# Mutations in a minibinder against a bacterial reactive intermediate/imine deaminase

Target, a bacterial reactive intermediate/imine deaminase: MWSCESPEKPSLTYLQTEEFAKLNRPYSQAVKYGDILYVSGQIGALPNGSIVEGGIEAETVQTMENIKTILEANGSSIEKVIKCTCMLADISEFGAMSGAYVKYFPENKPARSAMEVSLPLGAKVEIECMAALN

Starting design, a 90-residue minibinder: GYDPNIDYLSEEGMREAFREIKARLGELFSSKRSFYAFFLSNHMVNAARQAGLPYSREDARAFKIDELDLSDEDAYLRAALAHVREKYGR

The site on the target combines a helical stretch from Glu57 to Lys68, a preceding loop from Leu46 to Gly54, and a further helix bearing Lys103 and Tyr104. All structures and binding outcomes here come from computation, and none has been measured. Each round mutates the binder and compares the variant with the reference, the best design up to that point.

## 1. Ser30 to Asn

Binder Ser30, in the loop after helix 1, hydrogen bonds to target Glu57 through both backbone and side chain. In the model, its mutation to Asn probably impairs binding severely. No reliable complex emerges, so new contacts cannot be assigned. The longer amide may not fit where the short hydroxyl meets the carboxylate. The starting design remains the reference.

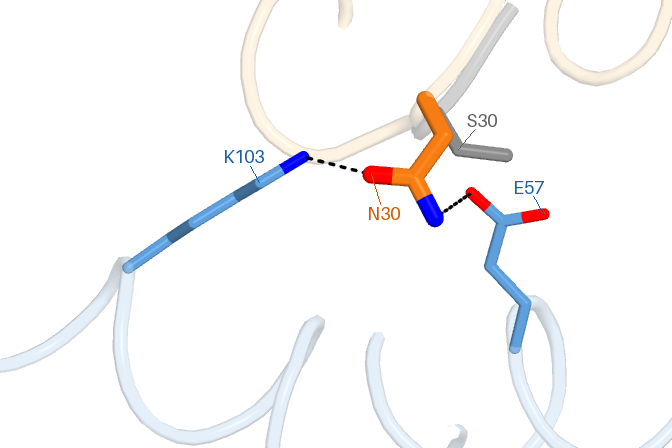
Ser30 to Asn near target Glu57 and Lys103, with the old side chain gray, the new one orange and target residues blue. These views use one predicted model apiece and draw its polar contacts as dashes; the text follows the consensus of the predictions, so the two can differ.

## 2. Leu25 to Met and Ser30 to Gly

Leu25, in binder helix 1, rests against target Glu65, while Ser30 bonds to target Glu57. Following these mutations, the target is predicted to be bound far worse than by the reference. The binder has no dependable placement. Gly removes the hydroxyl and may loosen the loop, but its effect cannot be separated from that of Met. Neither is kept.

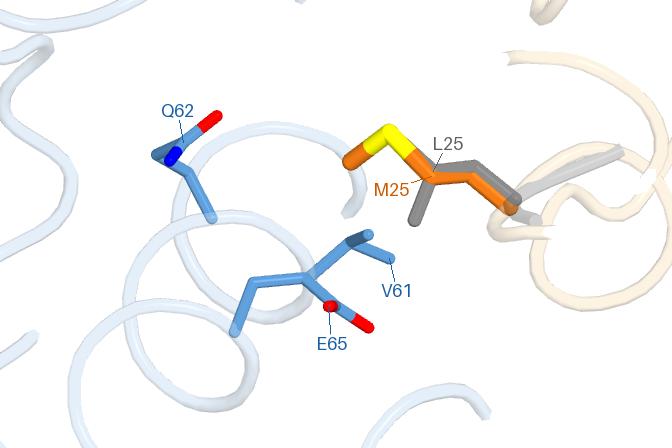
Leu25 to Met, with target Val61, Gln62 and Glu65.

## 3. Phe29 to Leu

Phe29, in the same binder loop as Ser30, lies against target Glu57, Ala58 and Val61. According to the prediction, the Leu variant binds the target far worse than the reference. Its position on the target is unresolved. Leu is still hydrophobic, which suggests that the size or flat shape of the ring matters. Phe29 stays.

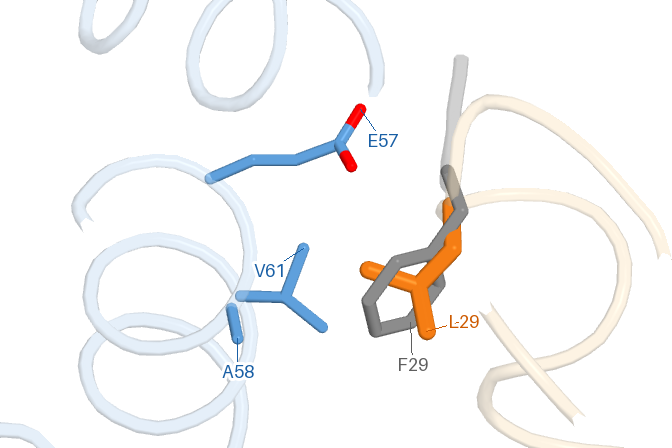
Phe29 to Leu, with target Glu57, Ala58 and Val61.

## 4. Phe29 to Gln

This mutation puts a polar amide in place of the ring covering target Glu57, Ala58 and Val61. In the Gln variant, predicted recognition of the target is far poorer. Again no trustworthy complex forms. Gln probably covers the nonpolar Ala and Val side chains poorly, and it is discarded.

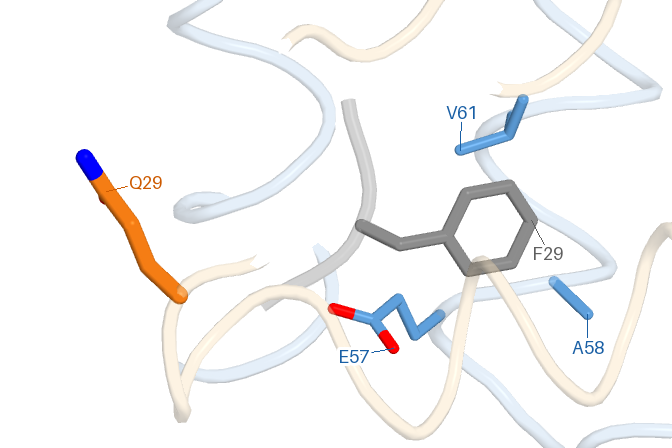
Phe29 to Gln, laid onto the earlier design's pose, with target Glu57, Ala58 and Val61.

## 5. Leu25 to Phe and Glu27 to Trp

In binder helix 1, Leu25 contacts target Glu65, and the backbone of Glu27 hydrogen bonds to target Lys103. The paired mutations probably weaken binding greatly, as modelled. The binding geometry is too uncertain to interpret. The added bulk may crowd the helix against the target, although neither mutation is tested alone. The reference is unchanged.

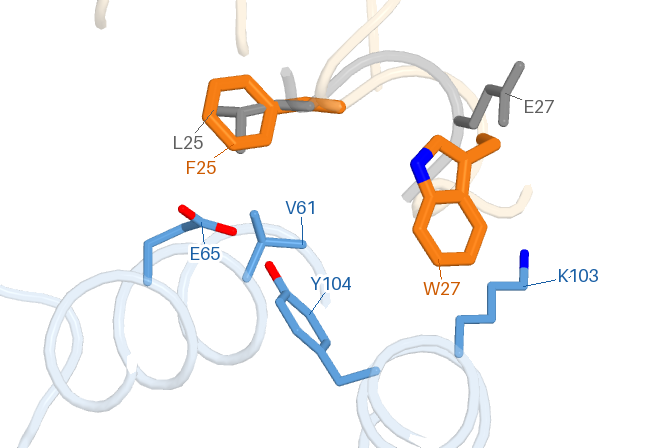
Leu25 to Phe and Glu27 to Trp, with target Val61, Glu65, Lys103 and Tyr104.

## 6. Leu28 to Pro and Ser34 to Asp

Leu28, at the end of binder helix 1, nestles against target Val61, Lys103 and Tyr104. Ser34, in helix 2, hydrogen bonds to target Glu57. Following both mutations, the target is expected to be bound worse than by the reference.

Pro28 retains only target Tyr104, Asp34 brings a negative charge beside target Glu57, and binder Glu27 loses its bond to target Lys103. Binder Arg24 gains packing on target Glu65 and a salt bridge to Glu72, but approaches the like-charged Lys68. Lost packing and repulsion are both plausible causes, and the pair is dropped.

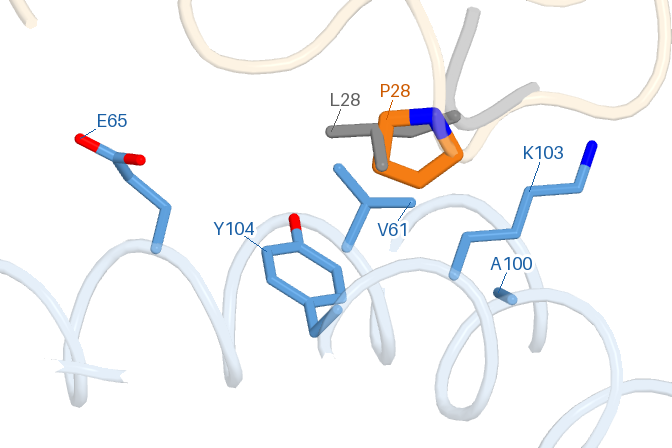
Leu28 to Pro, with target Val61, Glu65, Ala100, Lys103 and Tyr104.

## 7. Leu28 to Tyr

Here an aromatic side chain replaces the Leu that meets target Val61, Lys103 and Tyr104. According to the prediction, the Tyr variant binds the target better than the reference. Tyr28 keeps the same partners, and its broader ring may fill the space between the target helices more fully. Elsewhere, binder Ser41 gains contact with target Glu53, while binder Asn46 loses a hydrogen bond to target Asn48. This variant becomes the reference.

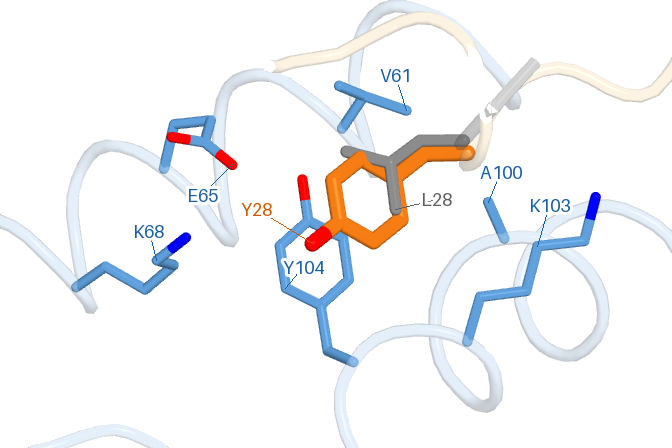
Leu28 to Tyr, with target Val61, Glu65, Lys68, Ala100, Lys103 and Tyr104.

## 8. Glu27 to Arg and Val45 to Ala

Binder Glu27 bonds to target Lys103 through its backbone, and Val45, in helix 2, has no consistent target contact. In the double variant, computed recognition of the target is far better.

Arg27 keeps the backbone bond, and Ala45 only grazes target Leu46 and Asn48. The backbone of binder Ser31 now bonds to target Glu57, while Ser34 packs against that residue and bonds to the backbone of target Gly54. Binder Ser41 and Asn42 lose contacts around target Val52 and Glu53. The smaller Ala may let helix 2 settle differently, and Arg may suit the largely acidic site, but the credit cannot be divided. Both mutations enter the reference.

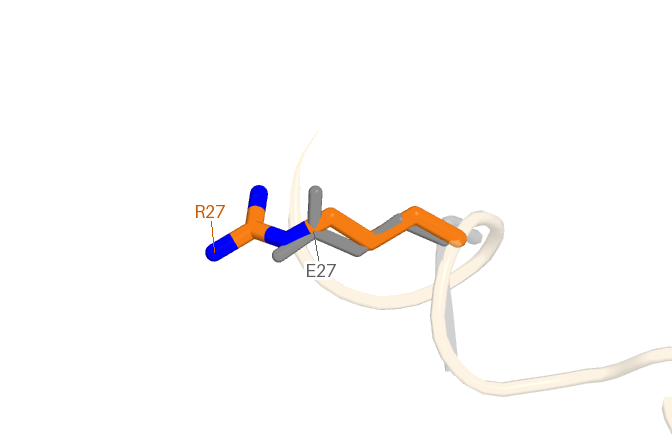
Glu27 to Arg, with no target residue close enough to be drawn.

## 9. Asn42 to His

Asn42, in binder helix 2, now only brushes target Leu46. In the model, mutation to His probably improves binding. His42 packs against target Leu46 and hydrogen bonds to target Gln62. An imidazole offers both a flat face and polar nitrogens, which likely suits this mixed surface. His42 is carried forward.

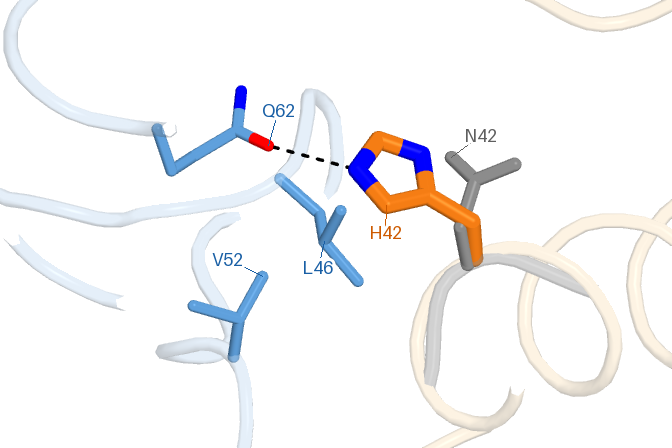
Asn42 to His, with target Leu46, Val52 and Gln62.

## 10. Arg27 to Val

In the current reference, binder Arg27 makes only marginal contact with target Lys103. Following mutation to Val, the target is predicted to be bound about as well as by the reference. Val27 bonds to target Lys103 through its backbone, which needs no particular side chain. The positive charge appears dispensable, but with no clear gain, Arg27 stays.

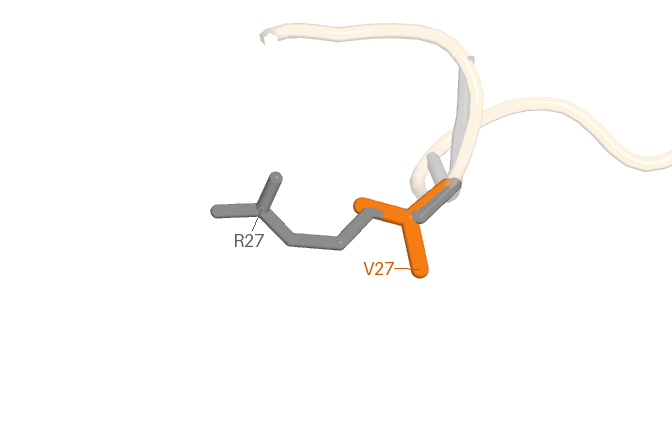
Arg27 to Val, with no target residue near enough to appear.

## 11. Ala37 to Lys and Tyr55 to Asn

Ala37, in binder helix 2, touches target Glu53. Tyr55, in the loop before helix 3, rests on target Ser50 and bonds through its backbone to target Asn48. According to the prediction, this variant binds the target much as the reference does. Lys37 lies along target Glu53 and Gly54 without forming a salt bridge, and Asn55 bonds to target Asn48 but loses Ser50. The mutations may each be neutral or may offset one another, and neither is adopted.

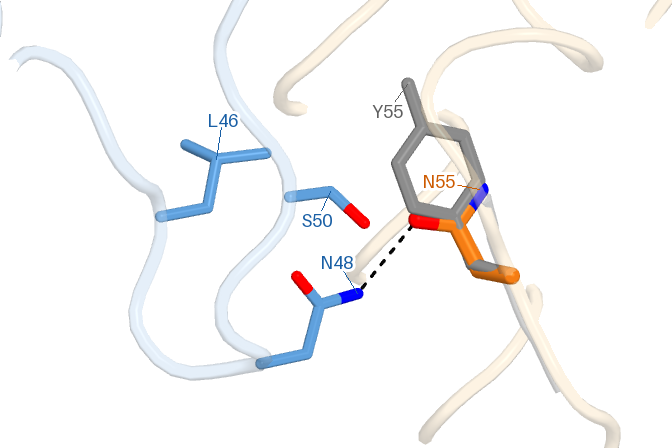
Tyr55 to Asn, with target Leu46, Asn48 and Ser50.

## 12. Arg57 to Gln

Arg57, in binder helix 3, forms salt bridges with target Glu53 and Glu59, bonds to the backbone of Ile51 and Val52, and packs against Ile51. In the Gln variant, predicted recognition of the target is essentially intact. Gln57 hydrogen bonds to target Glu53 and the Ile51 backbone, while binder Tyr55 trades its bond to target Asn48 for packing on Leu46. A neutral donor seems sufficient, perhaps because exposed salt bridges add little. The reference keeps Arg57.

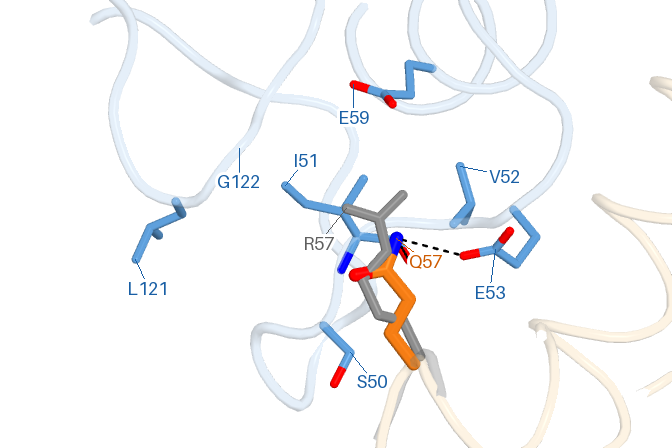
Arg57 to Gln, with target residues including Ile51, Val52, Glu53 and Glu59.

## 13. Phe38 to Trp

Phe38, in binder helix 2, contacts target Val52, Ala58, Val61 and Gln62, and shares a main-chain hydrogen bond with target Glu53. Mutation to Trp probably impairs binding, as modelled. Trp38 keeps target Val52, Ala58 and the main-chain bond, and hydrogen bonds to Gln62, but no longer packs on Val61 or Gln62. Binder His42 loses its contacts with target Leu46 and Gln62. The indole seems too large for this space, and Phe38 is retained.

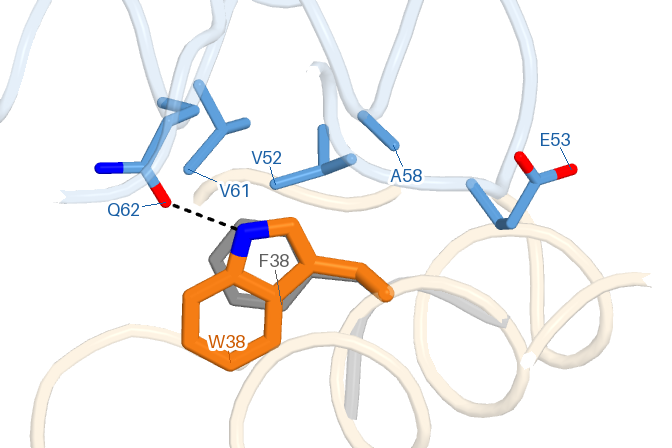
Phe38 to Trp, with target Val52, Glu53, Ala58, Val61 and Gln62.

## 14. Arg24 to Ile and Tyr55 to Arg

Arg24, in binder helix 1, lightly touches target Glu65, while Tyr55 engages target Asn48 and Ser50. Following these mutations, the target is expected to be bound far worse than by the reference.

Ile24 makes no lasting contact, and Arg55 scarcely reaches target Asn48. Binder Arg57 also loses its links to target Glu59 and the Val52 backbone. Arg55 may disturb this nearby Arg, but Ile24 could also be responsible. Rounds 11 and 12 tolerate similar losses, so the contacts do not fully explain the drop. Both mutations are discarded.

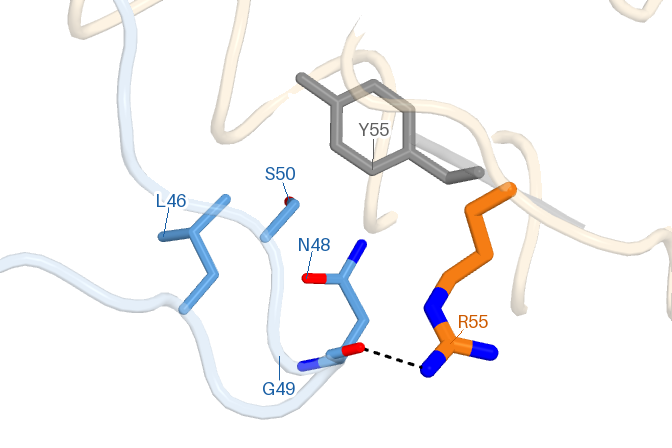
Tyr55 to Arg, with target Leu46, Asn48, Gly49 and Ser50.

## 15. Arg27 to Gln

This mutation removes the charge from a binder residue that only skims target Lys103. According to the prediction, the Gln variant binds the target about as well as the reference. Gln27 is similarly distant from target Lys103, consistent with a side chain facing mostly solvent. The reference stands.

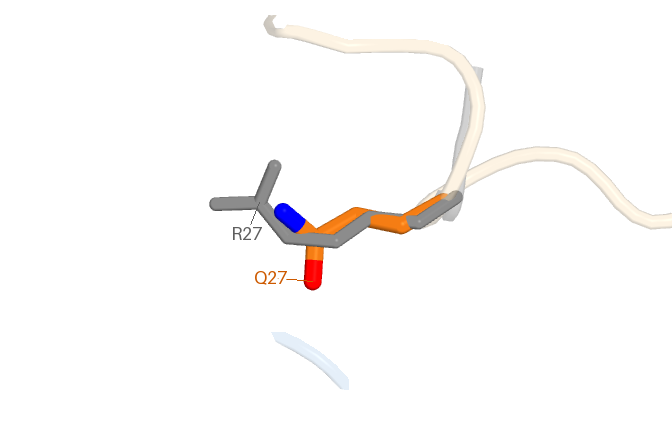
Arg27 to Gln, with no target residue within drawing range.

## 16. Phe29 to Ile and Arg61 to Ile

Binder Phe29 covers target Glu57, Ala58 and Val61. Arg61, in binder helix 3, packs against target Glu53 and forms a salt bridge with it. In the double variant, modelled recognition of the target is poorer.

Ile29 keeps the same partners, and Ile61 keeps the packing without the salt bridge. Binder Ser31 loses its bond to target Glu57, Ser34 shifts its packing from target Glu57 to Gly54, and Phe38 leaves target Gln62, although Leu25 gains target Val61. Losing the ring, the charge or both may account for the decline. Neither mutation is kept.

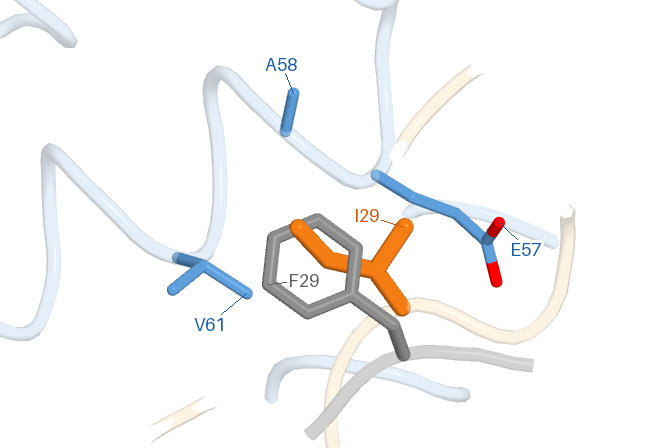
Phe29 to Ile, with target Glu57, Ala58 and Val61.

## 17. Ser30 to Tyr and Ser34 to Asn

Both binder serines hydrogen bond to target Glu57, and Ser34 also packs against it and bonds to the target Gly54 backbone. In the model, the two mutations probably impair binding. Tyr30 keeps only the backbone bond to target Glu57. Asn34 still bonds to Glu57 but merely rests against Gly54. Small hydroxyls appear to fit best here, although the separate effects are unknown. Both serines stay.

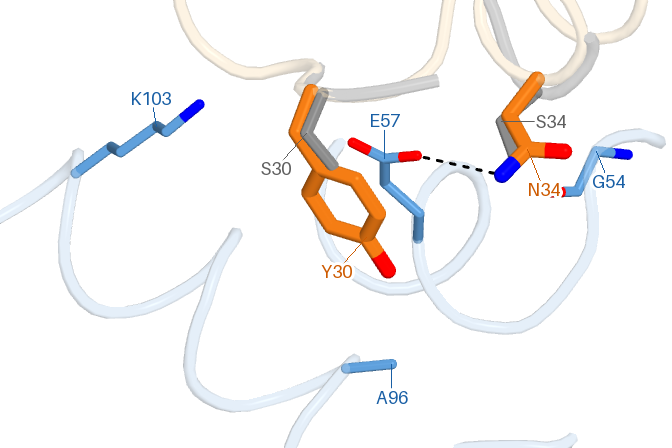
Ser30 to Tyr and Ser34 to Asn, with target Gly54, Glu57, Ala96 and Lys103.

## 18. Ala37 to Phe

Binder Ala37 presents a methyl group to target Glu53. Following mutation to Phe, the target is predicted to be bound about as well as by the reference. Phe37 reaches target Glu53 and Gly54, as Lys does in round 11. This polar surface apparently has room for bulk but little to offer a ring. Ala37 is retained.

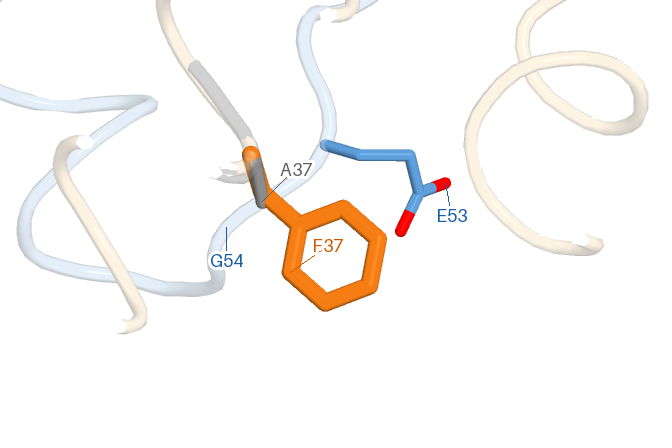
Ala37 to Phe, with target Glu53 and Gly54.

## 19. Arg27 to Tyr

An aromatic residue replaces binder Arg27, which is barely in contact with target Lys103. According to the prediction, the Tyr variant binds the target no differently from the reference, or nearly so. Tyr27 packs against target Lys103 and bonds to it through the backbone. These contacts are probably too peripheral to matter, and the reference is unchanged.

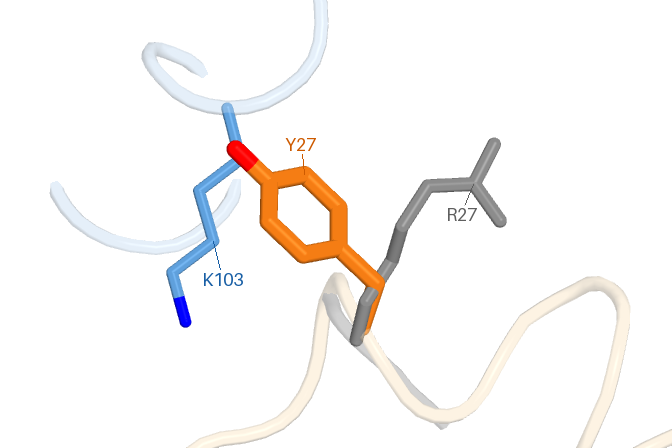
Arg27 to Tyr, with target Lys103.

## Final design

The best design is the round 9 variant, which carries Glu27 to Arg, Leu28 to Tyr, Asn42 to His and Val45 to Ala. It is predicted to bind far better than the starting design, with a confidently modelled interface.

Final sequence: GYDPNIDYLSEEGMREAFREIKARLGRYFSSKRSFYAFFLSHHMANAARQAGLPYSREDARAFKIDELDLSDEDAYLRAALAHVREKYGR

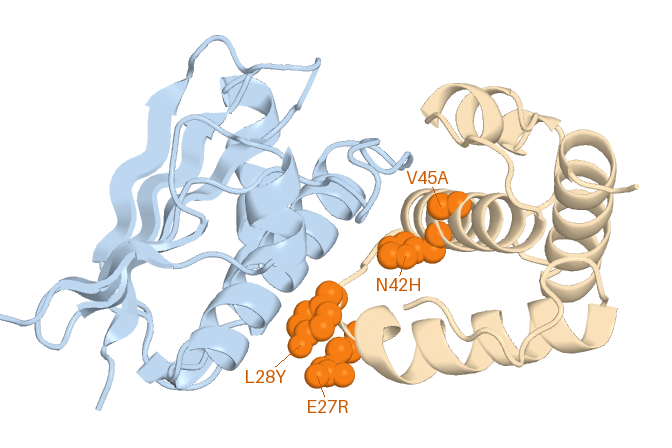
The final complex, with the target pale blue, the binder pale orange and side chains that differ from the start as orange spheres.

## What the target wants from a binder

The predictions favor well-fitted aromatic rings over the nonpolar patch around target Val61. Binder Tyr28 spans target Val61, Lys103 and Tyr104, Phe29 covers Glu57, Ala58 and Val61, and Phe38 lies between Val52 and the adjoining helix. His42 extends this surface by pairing contact on target Leu46 with a hydrogen bond to Gln62.

Around target Glu57, they favor small hydrogen-bond donors, namely binder Ser30, Ser34 and the Ser31 backbone. Along the target loop containing Glu53, either Arg or Gln serves at binder position 57. Binder positions 27 and 37 accept varied side chains with little predicted change. Arg24, Leu25, Ala45, Tyr55 and Arg61 are worth retaining, although their roles are never isolated.

The predictions disfavor replacing binder Phe29 with a nonaromatic residue, enlarging Phe38 and substituting Ser30. On the weaker evidence of a paired mutation, they also argue against Pro at binder position 28 and an acidic side chain beside target Glu57.